The target is a GatB/YqeY domain-containing protein.

Target sequence: MTQTPLRQRLREALPAAMKARDRPAVTALRATLAAIDNAEAVTTEGGPPESLAIETLPVGVGATEVARRVLTEEDVRRIVRAEADDRERAATEYVELGRPERAEQLRAEAGALLAHL

Starting minibinder sequence: SKERKKIKKEYEKEFKKVFKKYKKNFNADKIAKEALERAKKILKKYGKKLKKESALKRALKHHIQQEYYESENENELIKSVVEFMEFN

The two are predicted to dock like this:
Amino acid sequence: MTQTPLRQRLREALPAAMKARDRPAVTALRATLAAIDNAEAVTTEGGPPESLAIETLPVGVGATEVARRVLTEEDVRRIVRAEADDRERAATEYVELGRPERAEQLRAEAGALLAHL
Amino acid sequence: SKERKKIKKEYEKEFKKVFKKYKKNFNADKIAKEALERAKKILKKYGKKLKKESALKRALKHHIQQEYYESENENELIKSVVEFMEFN
């Protein structure tokens, strides 16, 4: 991997956003980094639908489950995209709630995340 | 109104419990879901319902995310969430 990982790029973008006083970017970066941390911390045994001899699920059997123990670059990218999409949906809902200034803020937050993808 | 003040106090009490639960592992989505469930129970006691619940759920999540990083302490955060609920 020759490029700086996305997660690290987000970490490095945060001080720059703070220095620029870019509140939407700061909020989006902090929240997204927390979401990545939360995804990394999740340890789930929700694999088998019926058998519960699951505490010994081999890592090799769930190769596509690397995200549950170690997040791949693709996992991080998916989380970042999901955070941006969720913000755009929330912006629509804020318009419905009569809060268009908050909607504009959320759209700016989404844009700040999408710039890294 | 007197009823509005009672609801506000109940919001403050119940939301403090929710934030305490997630103090070590902040999770805006779970906090928003639990806060809304408690708000629904409180309002039901007064014959009231949440309006536009689906829109409110996502909006509250993002309100909490923003205020968590802007607020200096937990009480300020809880107050902002109570004010959010009173507006809606």

All structures and binding outcomes here come from a structure prediction model, and none is measured.

Round 1 changes binder lysine 52 to leucine in a loop and glutamine 66 to arginine in helix 3. The starting design, the first parent, has no reliable placement on the target, so neither residue has assignable contacts. Predicted binding is about the same. The placement remains uncertain, and the parent stays.

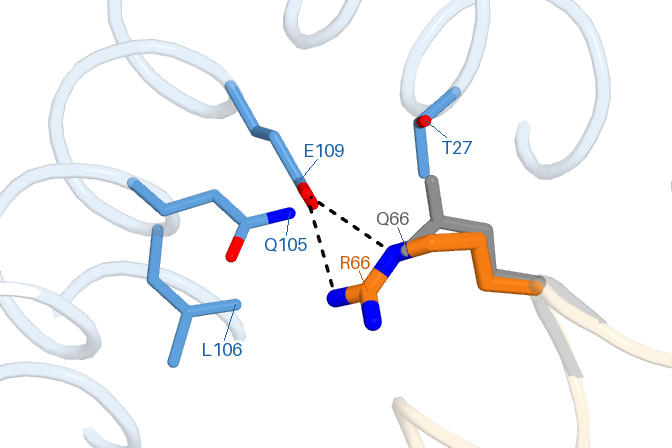
Glutamine 66 to arginine, with the old binder laid onto the new pose, the old side chain gray, the new one orange and target Thr27, Gln105 and Glu109 blue. In every panel, a dashed line is a polar contact in that particular model; the text follows the consensus of the predictions, so the two can differ.

Round 2 changes loop alanine 55 to threonine and helix 3 arginine 58 to aspartate, neither with defined contacts. The variant is predicted to bind worse. It also lacks a dependable pose, so contacts cannot explain the decline.

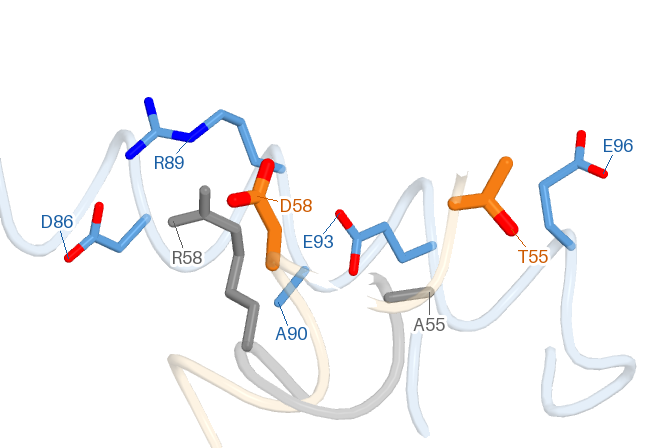
Arginine 58 to aspartate and alanine 55 to threonine, with target Asp86, Arg89 and Glu93.

Round 3 changes histidine 62 to aspartate and tyrosine 69 to aspartate, both in the still unplaced helix 3. Predicted binding is worse, again with no trustworthy interface to interpret. The starting design remains the parent.

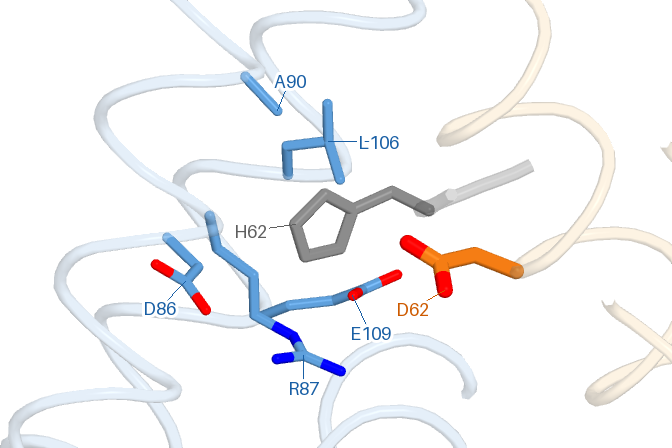
Histidine 62 to aspartate, with target Asp86, Arg87 and Leu106.

Round 4 changes alanine 59 to leucine, at a helix 3 position with no established partners. This design is predicted to bind far better and becomes the parent. A defined pose appears, with Leu59 against target Ala90, Glu93 and Tyr94. The larger nonpolar side chain probably fills space beside the small Ala90 and the Tyr94 ring, anchoring the helix.

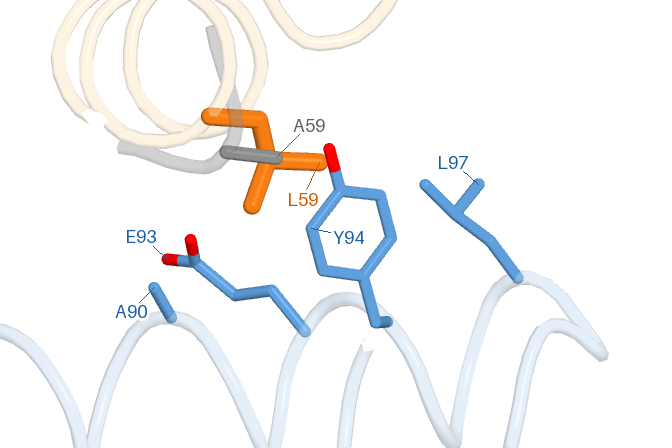
Alanine 59 to leucine, with target Ala90, Glu93 and Tyr94.

Round 5 changes alanine 55 to lysine and arginine 58 to threonine. Ala55 rests on target Glu93. Arg58 lies along target Asp86, Ala90 and the like-charged Arg89, forming salt bridges with Asp86 and Glu93. The pair is predicted to bind far worse and is dropped. Lys55 still meets Glu93, but Thr58 only grazes Asp86 and Ala90, making the lost bridges the likely cause.

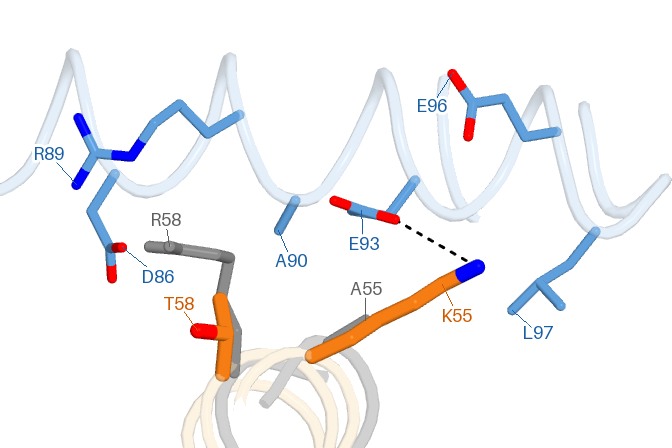
Arginine 58 to threonine and alanine 55 to lysine, with target Asp86, Ala90 and Glu93.

Round 6 changes the bridging arginine 58 to proline and glutamine 65 to methionine. Gln65, in helix 3, contacts target Ala31 and hydrogen-bonds to target Arg87. The prediction is for far worse binding, and the pose becomes uncertain. Proline removes the charge and may distort the helix, while methionine lacks glutamine's amide, so either could contribute.

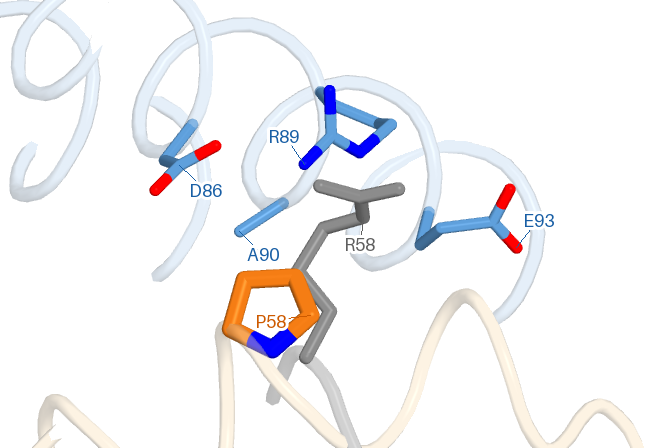
Arginine 58 to proline, with target Asp86, Arg89 and Glu93.

Round 7 changes glutamine 66 to serine and the terminal asparagine 88 to glycine. Gln66 hydrogen-bonds to target Glu109, and Asn88 has no lasting contact. The variant is predicted to bind about as well, and the parent stays. Ser66 brushes target Thr27 and Gln105, while the Gly88 backbone hydrogen-bonds to target Arg99. Either the Glu109 bond matters little or the new bond offsets its loss.

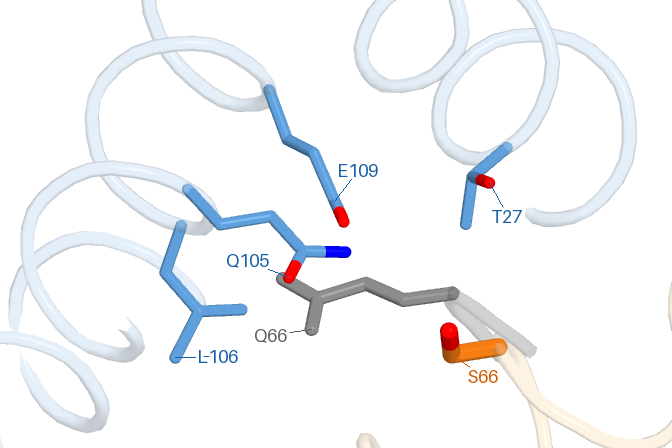
Glutamine 66 to serine, with target Thr27, Gln105 and Glu109.

Round 8 changes lysine 51 to arginine, leucine 56 to asparagine and asparagine 88 to aspartate, all loop positions without persistent target contacts. The result is predicted to bind better, and all three edits carry forward. Only Asn56 engages directly, hydrogen-bonding to target Glu93. Elsewhere, binder Glu53 gains contact with target Leu97 and a salt bridge to target Arg99, binder Tyr69 reaches target Thr27, and binder Ala55 leaves Glu93. The loop may be better seated, though no single edit can take the credit.

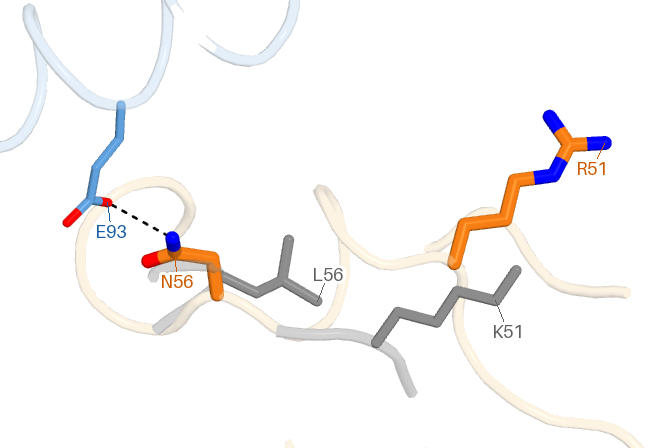
Leucine 56 to asparagine and lysine 51 to arginine, with target Glu93.

Round 9 changes arginine 58 to serine and leucine 59 to arginine. In the parent, Arg58 bridges target Asp86 and Glu93, and Leu59 sits against target Ala90 and Tyr94. Predicted binding is far worse, and no reliable pose survives. Removing the bridges while putting a charge on a nonpolar patch plausibly undoes the anchor.

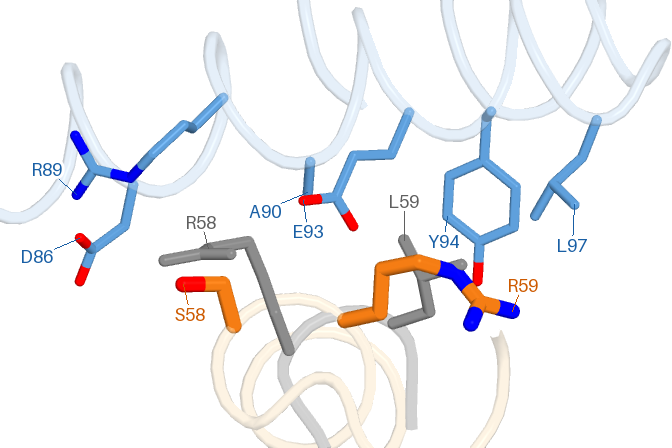
Leucine 59 to arginine and arginine 58 to serine, with target Asp86, Ala90, Glu93 and Tyr94.

Round 10 changes loop asparagine 25 to leucine and helix 3 glutamate 70 to glycine. Asn25 skims target Asn38, and Glu70 forms a salt bridge with target Arg23. Predicted to bind better, this design becomes the parent. Leu25 settles against Asn38, Gly70 hardly reaches Arg23, and binder Lys52 gains contact with target Leu97. The added packing may outweigh an expendable salt bridge, but the edits are not tested separately.

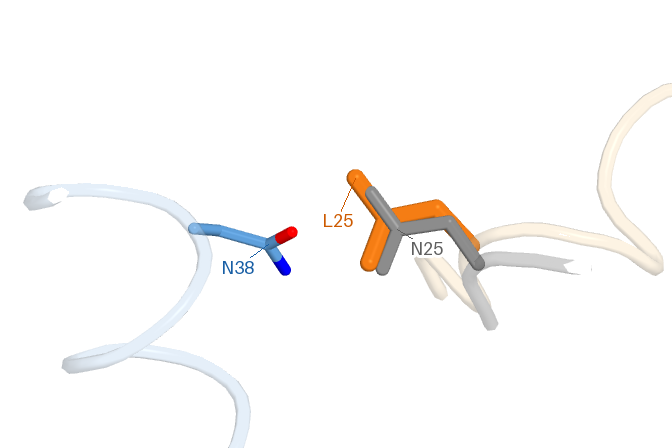
Asparagine 25 to leucine, with target Asn38.

Round 11 changes arginine 58 to lysine and leucine 59 to valine, replacing the bridge to target Asp86 and Glu93 and the side chain covering target Ala90 and Tyr94. The variant is predicted to bind far worse. Lys58 touches Ala90 and Glu93 and stays near target Arg89, but forms no salt bridge. Val59 trades Ala90 for target Leu97 and adds a backbone hydrogen bond with Tyr94. Target Arg99 switches from binder Glu53 to binder Glu86. Similar chemistry seems insufficient without the original shape and reach.

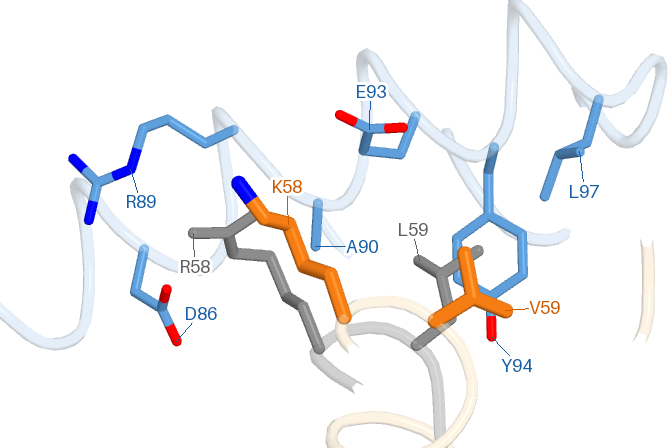
Arginine 58 to lysine and leucine 59 to valine, with target Asp86, Ala90, Glu93 and Tyr94.

Round 12 changes lysine 52 to glutamate, glutamate 53 to phenylalanine and histidine 62 to glutamine. Lys52 touches target Leu97. Glu53 lies against target Tyr94, Leu97 and Arg99, with salt bridges to Arg99 and Arg102. His62 hydrogen-bonds to target Asp86 and contacts target Arg87 and Leu106. Binding is predicted to be worse. Glu52 and Gln62 preserve their predecessors' contacts, while Phe53 keeps only Tyr94 and Arg99. Its lost salt bridges are a likely cost, even though binder Glu86 picks up Arg99.

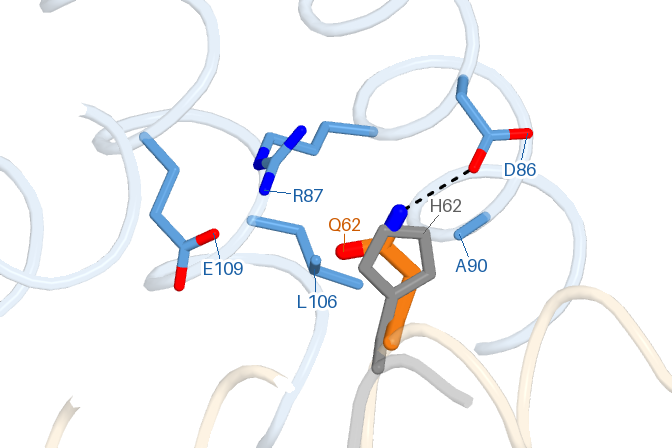
Histidine 62 to glutamine, with target Asp86, Arg87 and Leu106.

Round 13 changes histidine 62 to phenylalanine and glutamine 66 to glutamate. The old residues hydrogen-bond to target Asp86 and Glu109, respectively. This pair is predicted to bind worse. Phe62 nestles among target Asp86, Arg87, Ala90 and Leu106, and Glu66 leans on target Arg102. Both hydrogen bonds disappear, and the new packing apparently does not compensate.

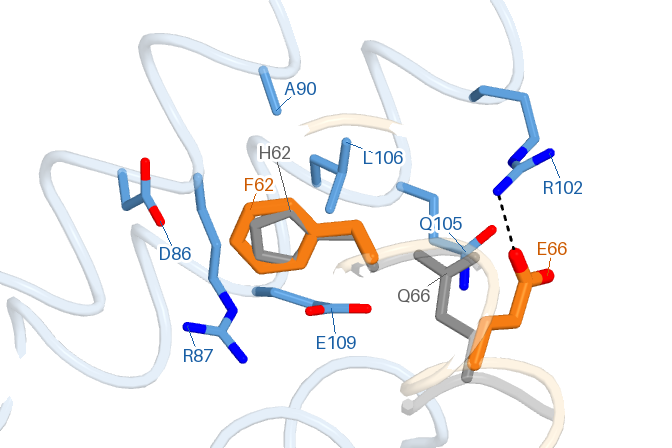
Histidine 62 to phenylalanine and glutamine 66 to glutamate, with target Asp86, Arg102 and Glu109.

Round 14 changes only arginine 58 to tyrosine, at the position bridging target Asp86 and Glu93. The design is predicted to bind far worse. Tyr58 lies against Asp86 and hydrogen-bonds to target Arg89, but the salt bridges vanish. Binder His62 also loses its bond to Asp86, and binder Asp29 approaches the like-charged target Glu83 and Asp86. This isolated edit suggests that bulk and hydrogen bonding cannot replace arginine's charge pairing.

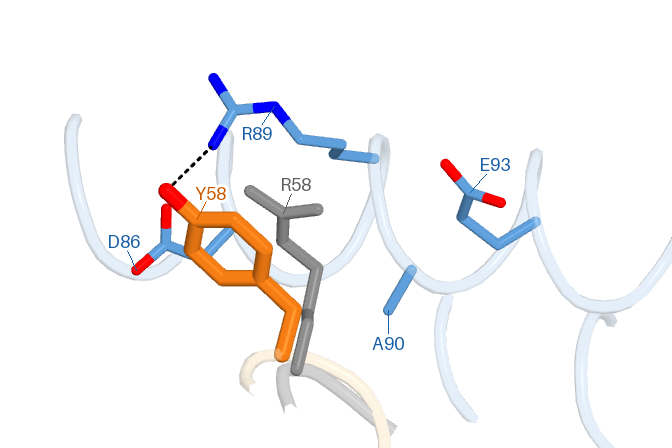
Arginine 58 to tyrosine, with target Asp86, Arg89 and Glu93.

Round 15 combines glutamate 53 to aspartate, arginine 58 to lysine and leucine 59 to valine. The old residues respectively engage the target's Arg99 and Arg102, Asp86 and Glu93, and Ala90 and Tyr94. Predicted binding is far worse. The pose shifts: Asp53 touches only target Leu97, Lys58 bridges Asp86 but not Glu93, and Val59 again leaves Ala90. Binder Gln66 and Glu67 take up Arg102. The shorter side chains probably cannot span their original partners.

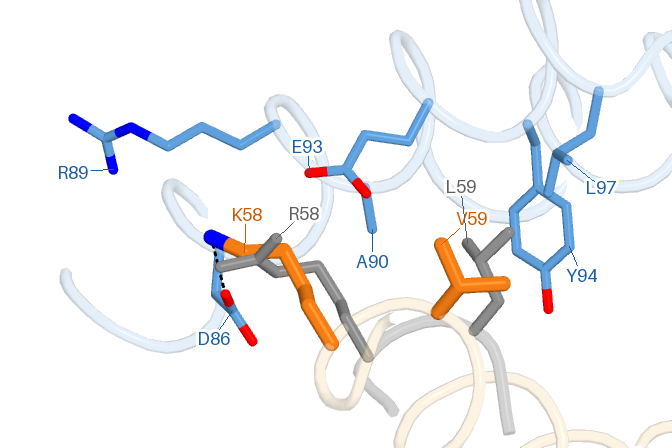
Arginine 58 to lysine and leucine 59 to valine, with target Asp86, Glu93, Tyr94 and Leu97.

Round 16 changes tyrosine 69 to glutamate, where the binder rests on target Arg30 and Ala31. The variant is predicted to bind worse. Glu69 contacts target Thr27 and forms a salt bridge with Arg30, but leaves Ala31, and binder Lys52 parts from target Leu97. A broad ring may suit this surface better than a charge that is costly to remove from water.

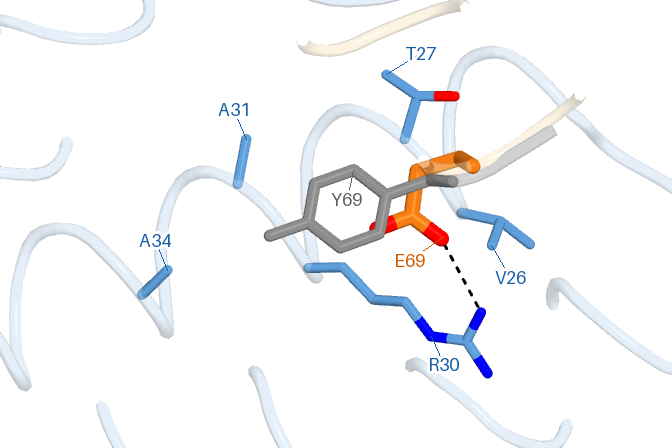
Tyrosine 69 to glutamate, with target Thr27, Arg30 and Ala31.

Round 17 changes glutamate 53 to methionine, arginine 58 to lysine and glutamine 66 to lysine. Glu53 pairs with target Arg99 and Arg102, Arg58 with target Asp86 and Glu93, and Gln66 with target Glu109. Far worse binding is predicted. Met53 keeps its neighbors without salt bridges, Lys58 bridges only Glu93, and Lys66 makes merely glancing contacts. The losses probably add up, and lysine once more fails to hold both acids.

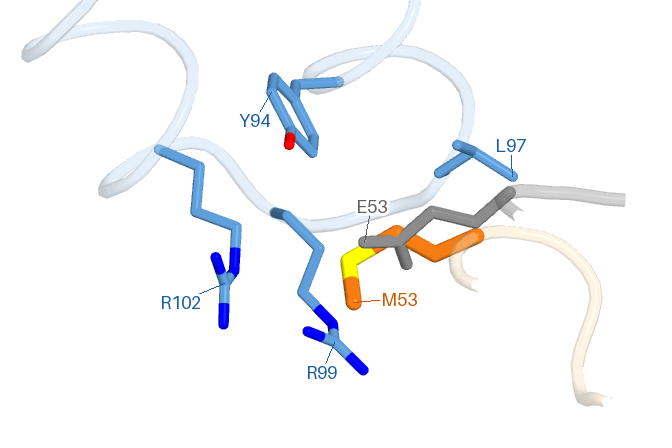
Glutamate 53 to methionine, with target Tyr94, Leu97, Arg99 and Arg102.

Round 18 changes glutamate 53 to serine and leucine 59 to alanine. Glu53 bridges target Arg99 and Arg102, while Leu59 covers target Ala90 and Tyr94. The design is predicted to bind far worse. Ser53 touches only target Leu97, and Ala59 keeps Tyr94, with a backbone hydrogen bond, but loses Ala90. Round 4 suggests that removing leucine explains much of the drop, though the missing bridges may add to it.

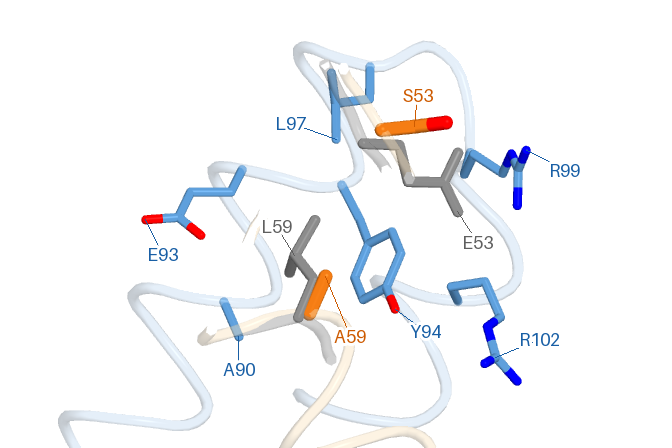
Glutamate 53 to serine and leucine 59 to alanine, with target Ala90, Tyr94, Arg99 and Arg102.

Round 19 changes glutamate 53 to tryptophan and histidine 62 to glutamine. Glu53 pairs with the same target arginines, and His62 bonds to target Asp86. The variant is predicted to bind worse, so the parent stays. Gln62 preserves histidine's contacts, Trp53 lies against target Leu97 and Arg99, and binder Glu86 bridges to Arg99. Losing the charge at 53 is a plausible cause, but glutamine 62, shared with round 12, may also contribute.

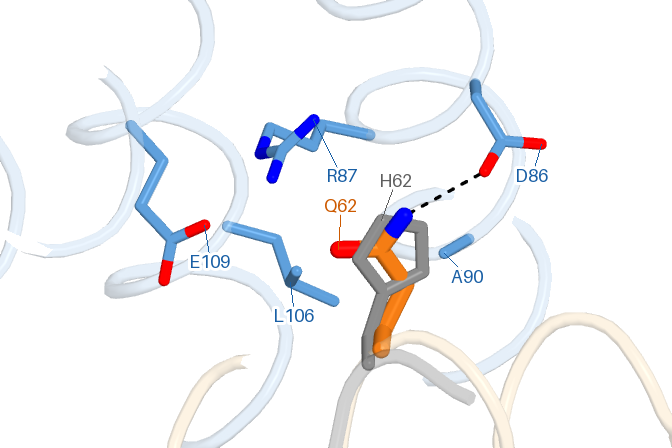
Histidine 62 to glutamine, with target Asp86, Arg87 and Leu106.

The best design overall comes from round 10. It carries leucine 59 from round 4, arginine 51, asparagine 56 and aspartate 88 from round 8, and its own leucine 25 and glycine 70. It is predicted to bind far better than the start, with a confidently modelled interface.

Final sequence: SKERKKIKKEYEKEFKKVFKKYKKLFNADKIAKEALERAKKILKKYGKKLRKESANKRLLKHHIQQEYYGSENENELIKSVVEFMEFD

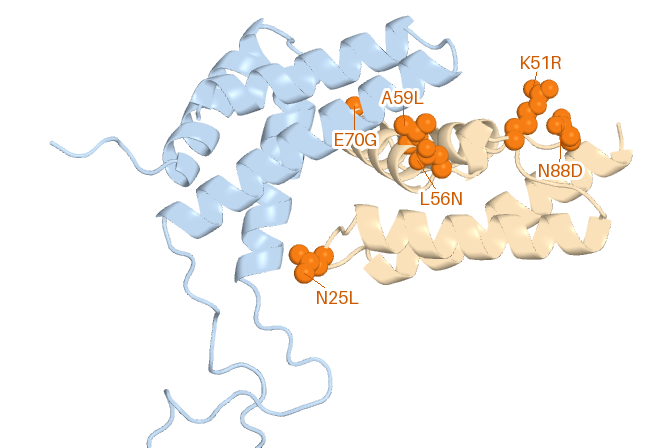
The whole final complex, with the target pale blue, the binder pale orange and side chains that differ from the start as orange spheres.

The predictions favor a binder anchored by neighboring residues of helix 3: arginine at 58, spanning target Asp86 and Glu93, and leucine at 59, covering target Ala90 and Tyr94. Single edits support both, as well as tyrosine at 69 against target Arg30 and Ala31. Combined edits point less firmly to glutamate at 53 for target Arg99 and Arg102, histidine at 62 for Asp86, asparagine at 56 for Glu93 and leucine at 25 for target Asn38. Binder Lys61 and Gln65 add polar contacts with target Asp86 and Arg87, respectively, though neither is tested alone, while positions 66, 70 and 88 appear more tolerant.

The predictions disfavor every replacement tried for binder Arg58, even lysine, along with smaller or charged side chains at 59, shorter or neutral ones at 53, and acids at 69.